The target is a DUF1236 domain-containing protein from Hyphomicrobiales, possibly just one domain of it: MSRSSVRAVPNVNFAVRVGTAIPRSVSLHPLPPAILTVVPAYRGLQFILVGDDIVIIDPDTYEIVDVIPA

The starting binder is a nanobody: ELQLVESGGGLVQAGGSLTVSCAASGSSFSIADMGWSRQAPGKERELVAEIKIDGSTSYADTVKGRFTISRDNAKNTLYLQMNSLKPEDTAMYYCAALPFTGPPGGGYPYWGQGTQVTVSG

Computed backbone of the complex, before any changes:
């Protein structure tokens, strides 16, 4: 399991809610494989940080799929 | 924000058993590595048990075979079953969490207030 430093997205100008399409310029991060054993529905998805919130993104559509408040 | 509240501490006779619990608030419990640490008066804090996101566990030599860590992701609860308790197990027991997004190379960034376990006799 990786504890790589992931920085929160700066200057968020989009609504942080399921269904929002985010800019393609935003860099996405892979989920650690251990997460998929707990949440199989996240297979194939990636994430970003907005503040302390984990925001799950479909990398094909760049839409928010889930928001996990920290 | 991930918040941790321990409970279940108390006074127990040597040789006895006790389970301490940690209730987690927030959505990130199931995607965090979890641990129990303890601190006795005048001693440094000691990590006694750890359970990772994938369910694998590890224990300090001082408690191996006597303590069992477990987690219930549906209830956002971490447990420590302590058997064959000794007076030297007397300590404040702290729940700790490390979300997968936590900083590299660091220890646990989230901690509870602790629950006191006192073993007499």
């Amino acid at each position: 399991m990786s504890r790589s430093s992931v920085r929160a997205v700066p200057n968020v100008n989009f609504a942080v809610r399921v269904g929002t399409a985010i800019p393609r310029s935003v860099s996405l991060h892979p989920l650690p494989p251990a997460i998929l054993t707990v949440v199989p529905a996240y297979r194939g998805l990636q994430f970003i940080l907005v503040g302390d919130d984990i925001v799950i993104i479909d990398p094909d559509t760049y839409e928010i799929v889930d928001v996990i408040p920290a | 924000e991930l918040q941790l509240v321990e409970s279940g501490g108390g006074l127990v006779q040597a040789g006895g058993s006790l389970t301490v619990s940690c209730a987690a608030s927030g959505s990130s419990f199931s995607i965090a590595d979890m641990g129990w640490s303890r601190q006795a008066p005048g001693k440094e804090r000691e990590l006694v048990a750890e359970i990772k996101i994938d369910g694998s566990t590890s224990y300090a030599d001082t408690v191996k075979g006597r303590f069992t860590i477990s987690r219930d992701n549906a209830k956002n609860t971490l447990y420590l079953q302590m058997n064959s308790l000794k007076p030297e197990d007397t300590a404040m027991y702290y729940c700790a969490a490390l979300p997968f997004t936590g900083p590299p190379g660091g220890g646990y960034p989230y901690w509870g207030q602790g629950t006191q376990v006192t073993v007499s006799g």

Numbering runs sequentially along each chain and follows no antibody scheme. The structures, like every gain or loss in binding described here, come from computation and have not been checked by experiment.

The site is largely hydrophobic. In the nanobody's CDR3 loop, Phe100 rests against target Leu31, Pro32, Ile35, Phe47 and Ile54, with Thr101 alongside. Binder Ile31 in CDR1 and Ile53 in CDR2 meet the target helix around Ile35, and the nanobody's first two residues make backbone hydrogen bonds with target Ala70.

What does G102R do to a CDR3 glycine that only grazes target Arg3 and Ser4? It is predicted to make little difference and is not kept. The arginine just reaches target Asp52. Binder Thr101 gains a backbone hydrogen bond with target Val6 while binder Leu98 loses its packing against target Arg3, so gains and losses may cancel.

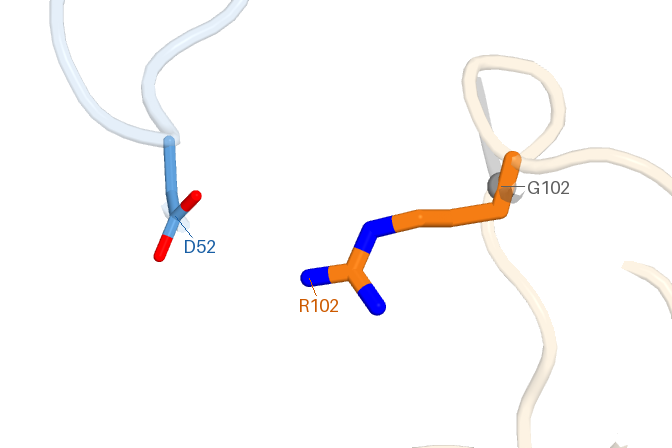
G102R near target Asp52, with the old side chain in gray, the new one in orange and target residues in blue. Dashes in these pictures mark polar contacts in a single prediction; the text follows the consensus of the predictions, so the two can differ.

What about P103S, at the neighboring proline, which lightly touches target Arg3? This variant is predicted to bind more tightly and becomes the best design so far. The serine only brushes target Arg3 and Ser5, but the bond from binder Thr101 to target Val6 appears again. Removing the proline ring may let the backbone settle more comfortably.

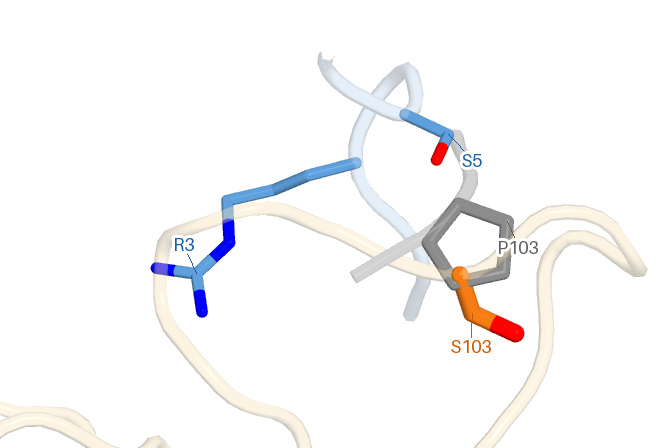
P103S beside target Arg3 and Ser5.

How does S103P+P104G+G105S+G106P affect a stretch of CDR3 that skims target Ser2, Arg3 and Ser5? It scores far below the best design so far, and no reliable binding arrangement emerges. Moving prolines and glycines changes where a loop can bend, which may displace the residues that do the packing.

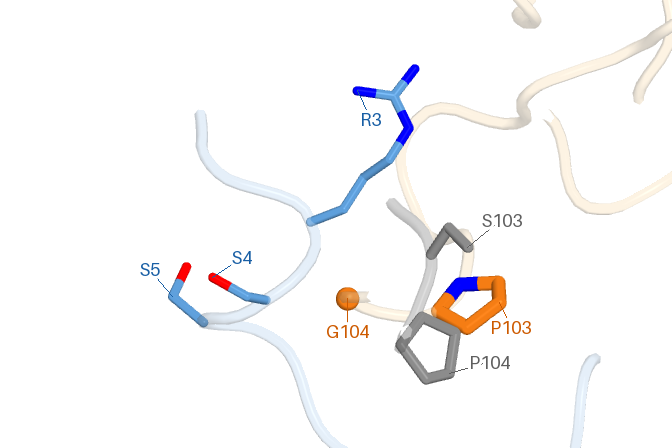
S103P and P104G with target Arg3, Ser4 and Ser5.

What happens with S30P+D33N+L98W+G106N? In CDR1, Ser30 grazes target Val38 and Asp33 forms a salt bridge with target Arg3. In CDR3, the Leu98 backbone hydrogen-bonds to that same arginine, and Gly106 brushes target Ser2. The calculation strongly disfavors the variant and cannot place it with confidence. Losing a negative charge and adding bulk near the arginine are plausible causes, though neither is isolated here.

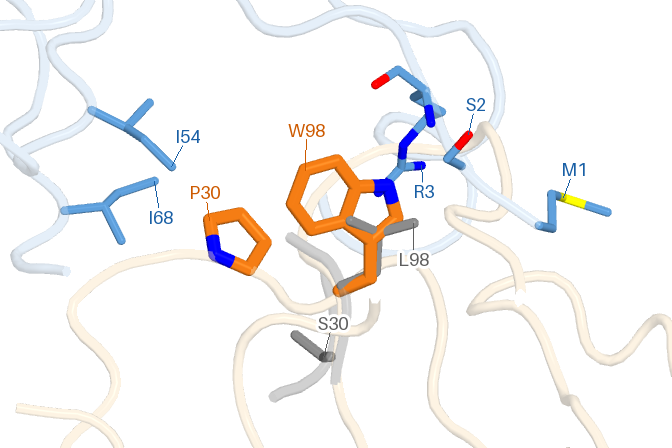
L98W and S30P overlaid on the earlier pose, with target Met1, Ser2, Arg3, Ile54 and Ile68.

What comes of P104T, at a CDR3 proline in faint contact with target Ser5? The variant is predicted to bind more weakly and is dropped. Yet the threonine packs against target Met1, Ser2 and Arg3, and both it and its neighbors gain hydrogen bonds. These contacts do not explain the loss, and they show that a busier interface need not score better.

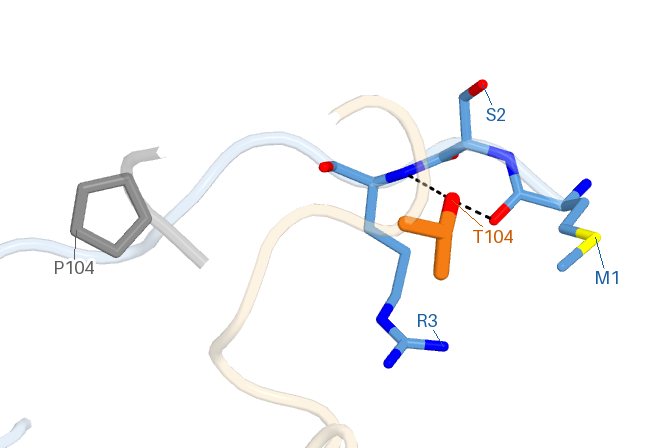
P104T with target Met1, Ser2 and Arg3, the old binder overlaid on the new pose.

How does S28T+S30R+G102R+Y108F fare? In CDR1, Ser28 has no lasting contact and Ser30 grazes target Val38. In CDR3, Gly102 and Tyr108 lightly touch the target's N-terminal segment. The combination is predicted to stabilize the complex, and all four mutations are carried forward. Binder Arg102 hydrogen-bonds through its backbone to target Arg3, while binder Ser103 bonds to target Arg3 and Ser5 and packs against Ser4. The other new residues make little or no contact. A better-seated CDR3 could be the reason, but no single mutation can take the credit.

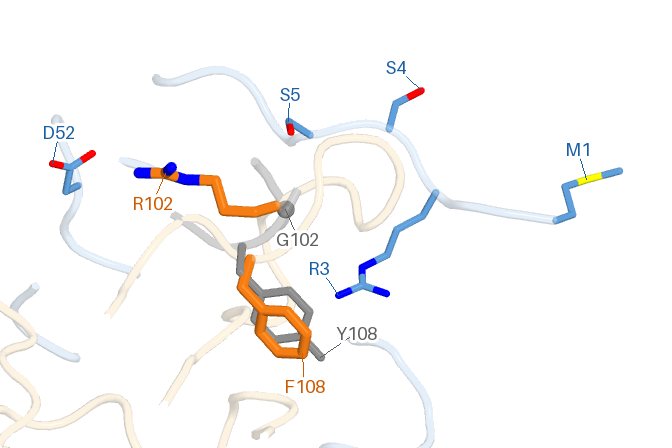
G102R and Y108F with target Met1, Arg3, Ser4, Ser5 and Asp52.

What is the effect of I53T+D54F+L98R+T101N? Binder Ile53 packs against Ala34, Ile35 and Val38 of the target helix, which binder Asp54 also grazes. In CDR3, Leu98 brushes target Arg3, and Thr101 lies against target Phe47, Leu49 and Ile54 while bonding to Val6. The set is predicted to be very harmful, leaving no dependable pose. It probably suffers from making hydrophobic contacts more polar and putting a positive charge near the target's arginine.

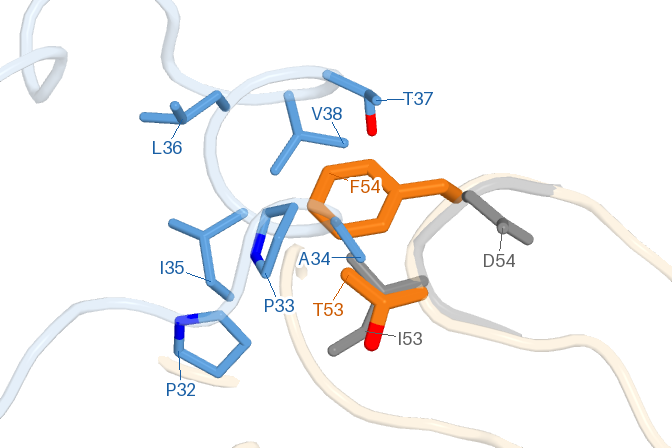
D54F and I53T overlaid on the earlier pose, along target Pro32 through Val38.

Does A32S matter, at a CDR1 alanine with no persistent target contact? It is predicted to be helpful and joins the best design so far. The serine makes no lasting contact either, so the interface offers no explanation. An effect on the loop's own shape is possible.

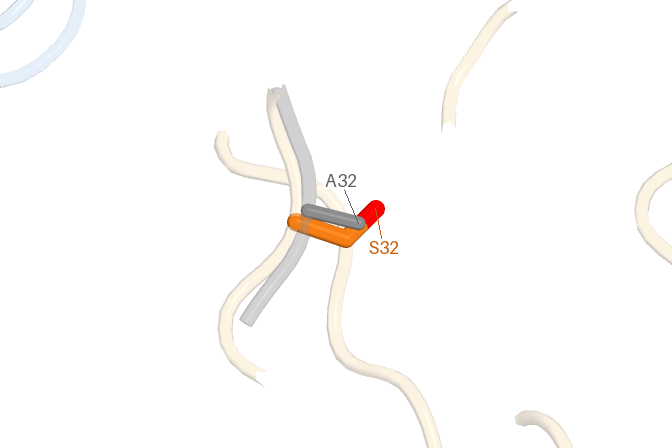
A32S, with no target residue close enough to draw.

Where does T101A+R102V+P104S+G105D lead? Binder Thr101 holds its hydrophobic patch and its bond to target Val6. Further along CDR3, Arg102 grazes target Arg3 and Ser5, Pro104 packs against that arginine, and Gly105 has no steady partner. Predicted binding is much weaker. The alanine still reaches the patch, but the Val6 bond is gone, and binder residues 103 and 104 lose contacts with the target's N-terminal segment. That loosening may outweigh a regained salt bridge between binder Asp33 and target Arg3.

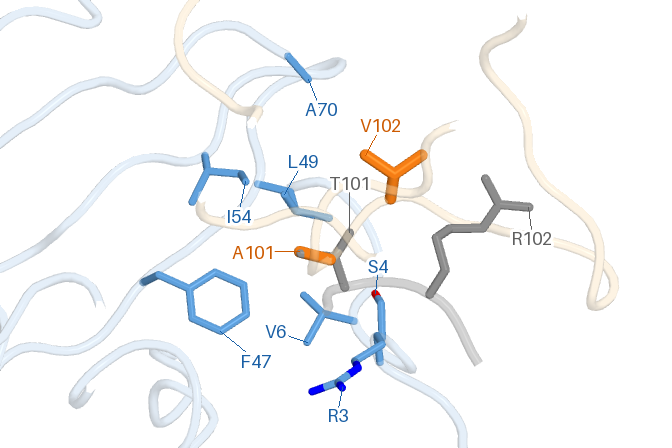
T101A and R102V with target Arg3, Val6, Phe47, Leu49, Ile54 and Ala70.

And T101S alone, which trims a methyl group from the residue facing target Phe47, Leu49 and Ile54? It scores far below the best design so far. The serine keeps only target Ile54 and loses the backbone bond to Val6, although binder Arg102 gains a salt bridge with target Asp52. In this version of the loop, the methyl seems to help seat CDR3.

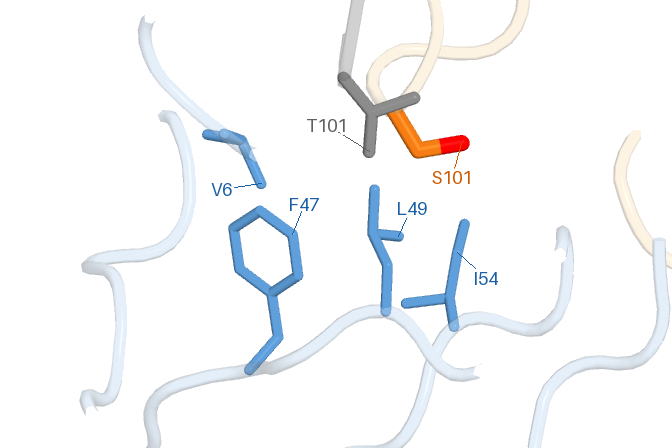
T101S with target Val6, Phe47, Leu49 and Ile54.

What follows from R30S+I53L+L98M+F100Q? Binder Arg30 skims target Val38 and Val39, and binder Leu98 skims target Arg3. The nanobody's Ile53 sits on the helix, and its Phe100 spans the hydrophobic center of the site. The variant is predicted to destabilize the complex greatly, and its placement is uncertain. Swapping an aromatic ring for a polar amide is the likeliest cause, though the other mutations may contribute.

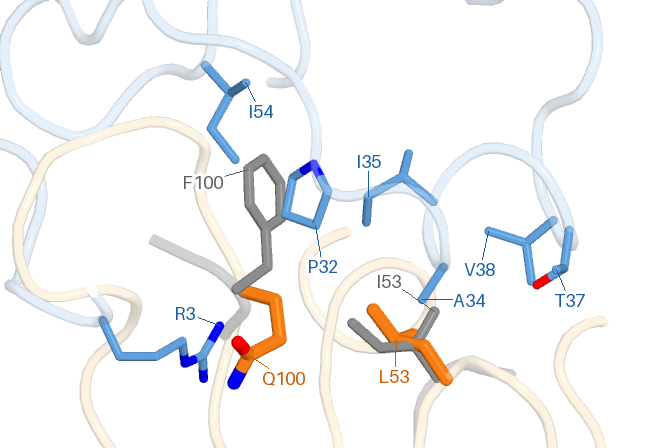
F100Q and I53L overlaid on the earlier pose, with target Pro32, Ala34, Ile35, Val38 and Ile54.

How does P104T behave now that the proline packs against target Arg3? This time it is predicted to be harmless, but it brings no clear gain and is not kept. The threonine preserves that packing and adds a backbone hydrogen bond to the same residue. Its cost apparently depends on the surrounding sequence.

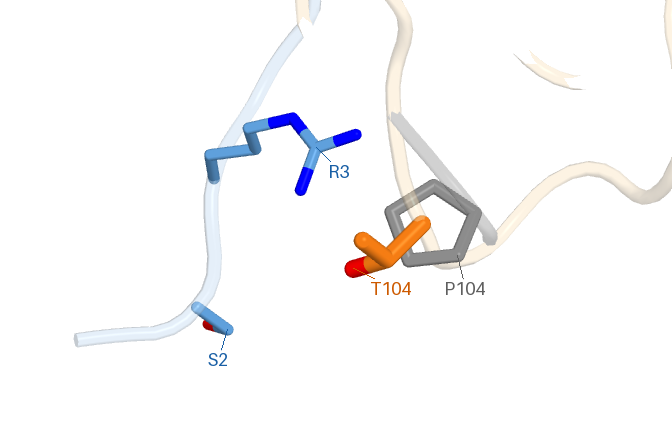
P104T beside target Ser2 and Arg3.

What does the calculation make of S27V+I53K+D54E+F100H? Ser27 in CDR1 packs against target Pro69 and bonds to its backbone, binder Ile53 and Asp54 face the helix, and binder Phe100 covers the central patch. The variant is heavily disfavored, with no trustworthy pose. Lysine and histidine are probably poor substitutes for hydrophobic side chains here, and valine lacks serine's hydroxyl.

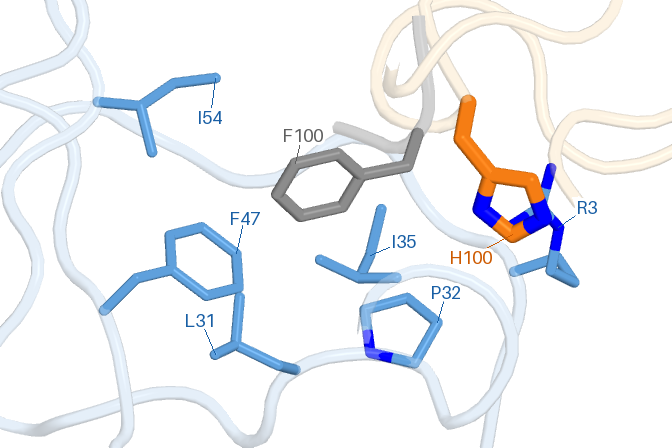
F100H overlaid on the earlier pose, with target Leu31, Pro32, Ile35, Phe47 and Ile54.

What about T28S+T101S+P104T+P109L? Thr28 in CDR1 grazes target Ile54. In CDR3, Thr101 contacts target Val6, Phe47, Leu49 and Ile54, Pro104 rests on target Arg3, and Pro109 has no steady partner. This variant is predicted to bind much more tightly and becomes the best design so far.

Binder Ser28 and Pro99 now pack against target Ala70, which the new Leu109 brushes. Binder Glu1 gains a backbone bond with target Pro69, and binder Arg30 packs against target Val39. The new Ser101 retains target Leu49 and Ile54, while Thr104 only grazes target Met1. Alone, T101S was strongly disfavored and P104T never helped, so the mutations appear to depend on one another, perhaps by shifting contact toward the target's C-terminus.

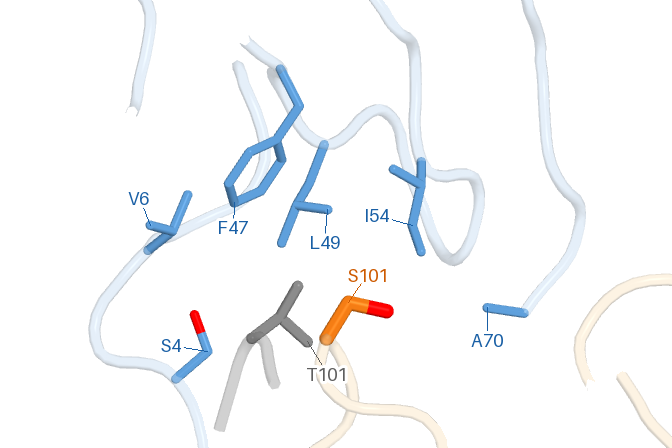
T101S with target Ser4, Val6, Phe47, Leu49, Ile54 and Ala70.

What does L98W do by itself, at a CDR3 leucine that packs against target Arg3 and bonds to it through the backbone? It is predicted to be very harmful, and no convincing complex is found. Tryptophan is probably too bulky for the space beside the arginine.

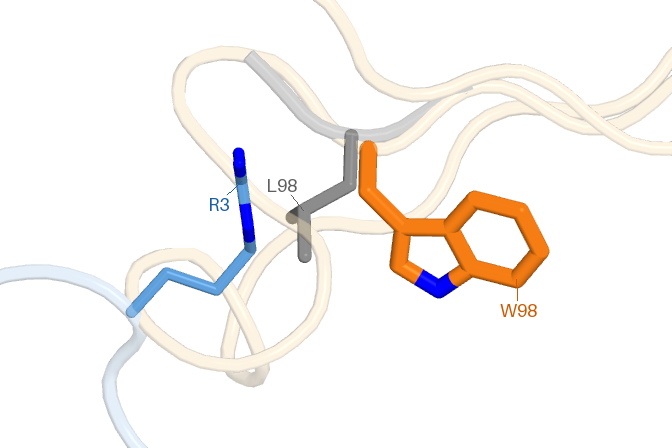
L98W overlaid on the earlier pose, beside target Arg3.

How does S27R+F100L+R102W+G106A compare? Binder Ser27 bonds to target Pro69, and binder Phe100 occupies the central patch. In the same CDR3 loop, Arg102 now forms a salt bridge with target Asp52 and bonds to target Ala70, while Gly106 has no lasting contact. The variant scores far below the best design so far and cannot be placed reliably. Losing the central ring along with those polar links is a likely reason, though their shares cannot be separated.

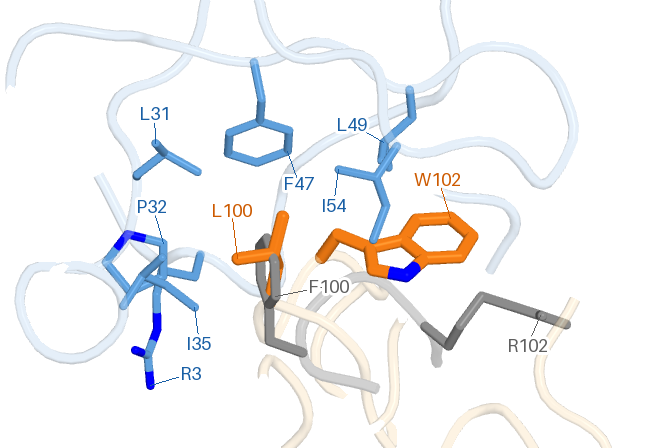
F100L and R102W with target Arg3, Pro32, Ile35, Phe47, Leu49 and Ile54.

The best design overall carries S30R+A32S+T101S+G102R+P103S+P104T+Y108F+P109L and is predicted to bind much more tightly than the start, with a confidently modelled interface: ELQLVESGGGLVQAGGSLTVSCAASGSSFRISDMGWSRQAPGKERELVAEIKIDGSTSYADTVKGRFTISRDNAKNTLYLQMNSLKPEDTAMYYCAALPFSRSTGGGFLYWGQGTQVTVSG

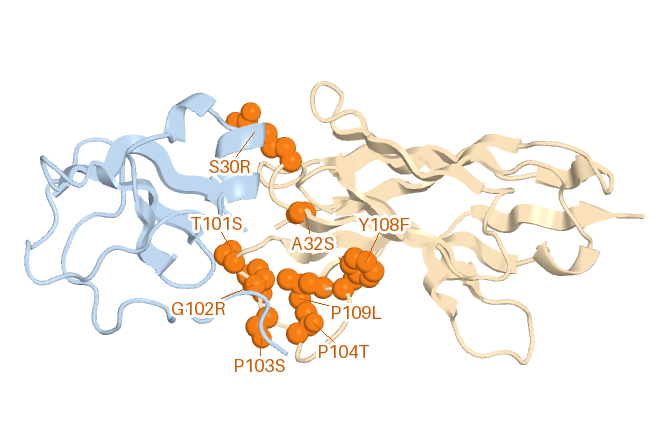
The final complex, with the target in pale blue, the binder in pale orange and side chains that differ from the start as orange spheres.

For this target, the predictions favor a hydrophobic center with polar contacts around it. At the center, they favor phenylalanine at binder position 100, against target Pro32, Ile35, Phe47 and Ile54, and isoleucines at binder positions 31 and 53, against the helix. Around it, the best design pairs binder Asp33 with target Arg3 and binder Arg102 with target Asp52. It keeps a moderately sized leucine at 98, and holds target Pro69 and Ala70 with hydrogen bonds from binder Glu1, Ser27, Arg102 and Tyr110. Binder position 101 suits a small hydroxyl-bearing side chain, with serine favored over threonine only alongside other mutations.

The predictions argue against tryptophan at binder position 98 and against wholesale shuffling of CDR3's prolines and glycines, although serine at 103 is favored. Every variant replacing binder Ile53 or Phe100 is also strongly disfavored, always in company with other changes. The safest reading is to preserve those hydrophobic residues and judge nearby loop mutations in combination, since their predicted effects can change with their neighbors.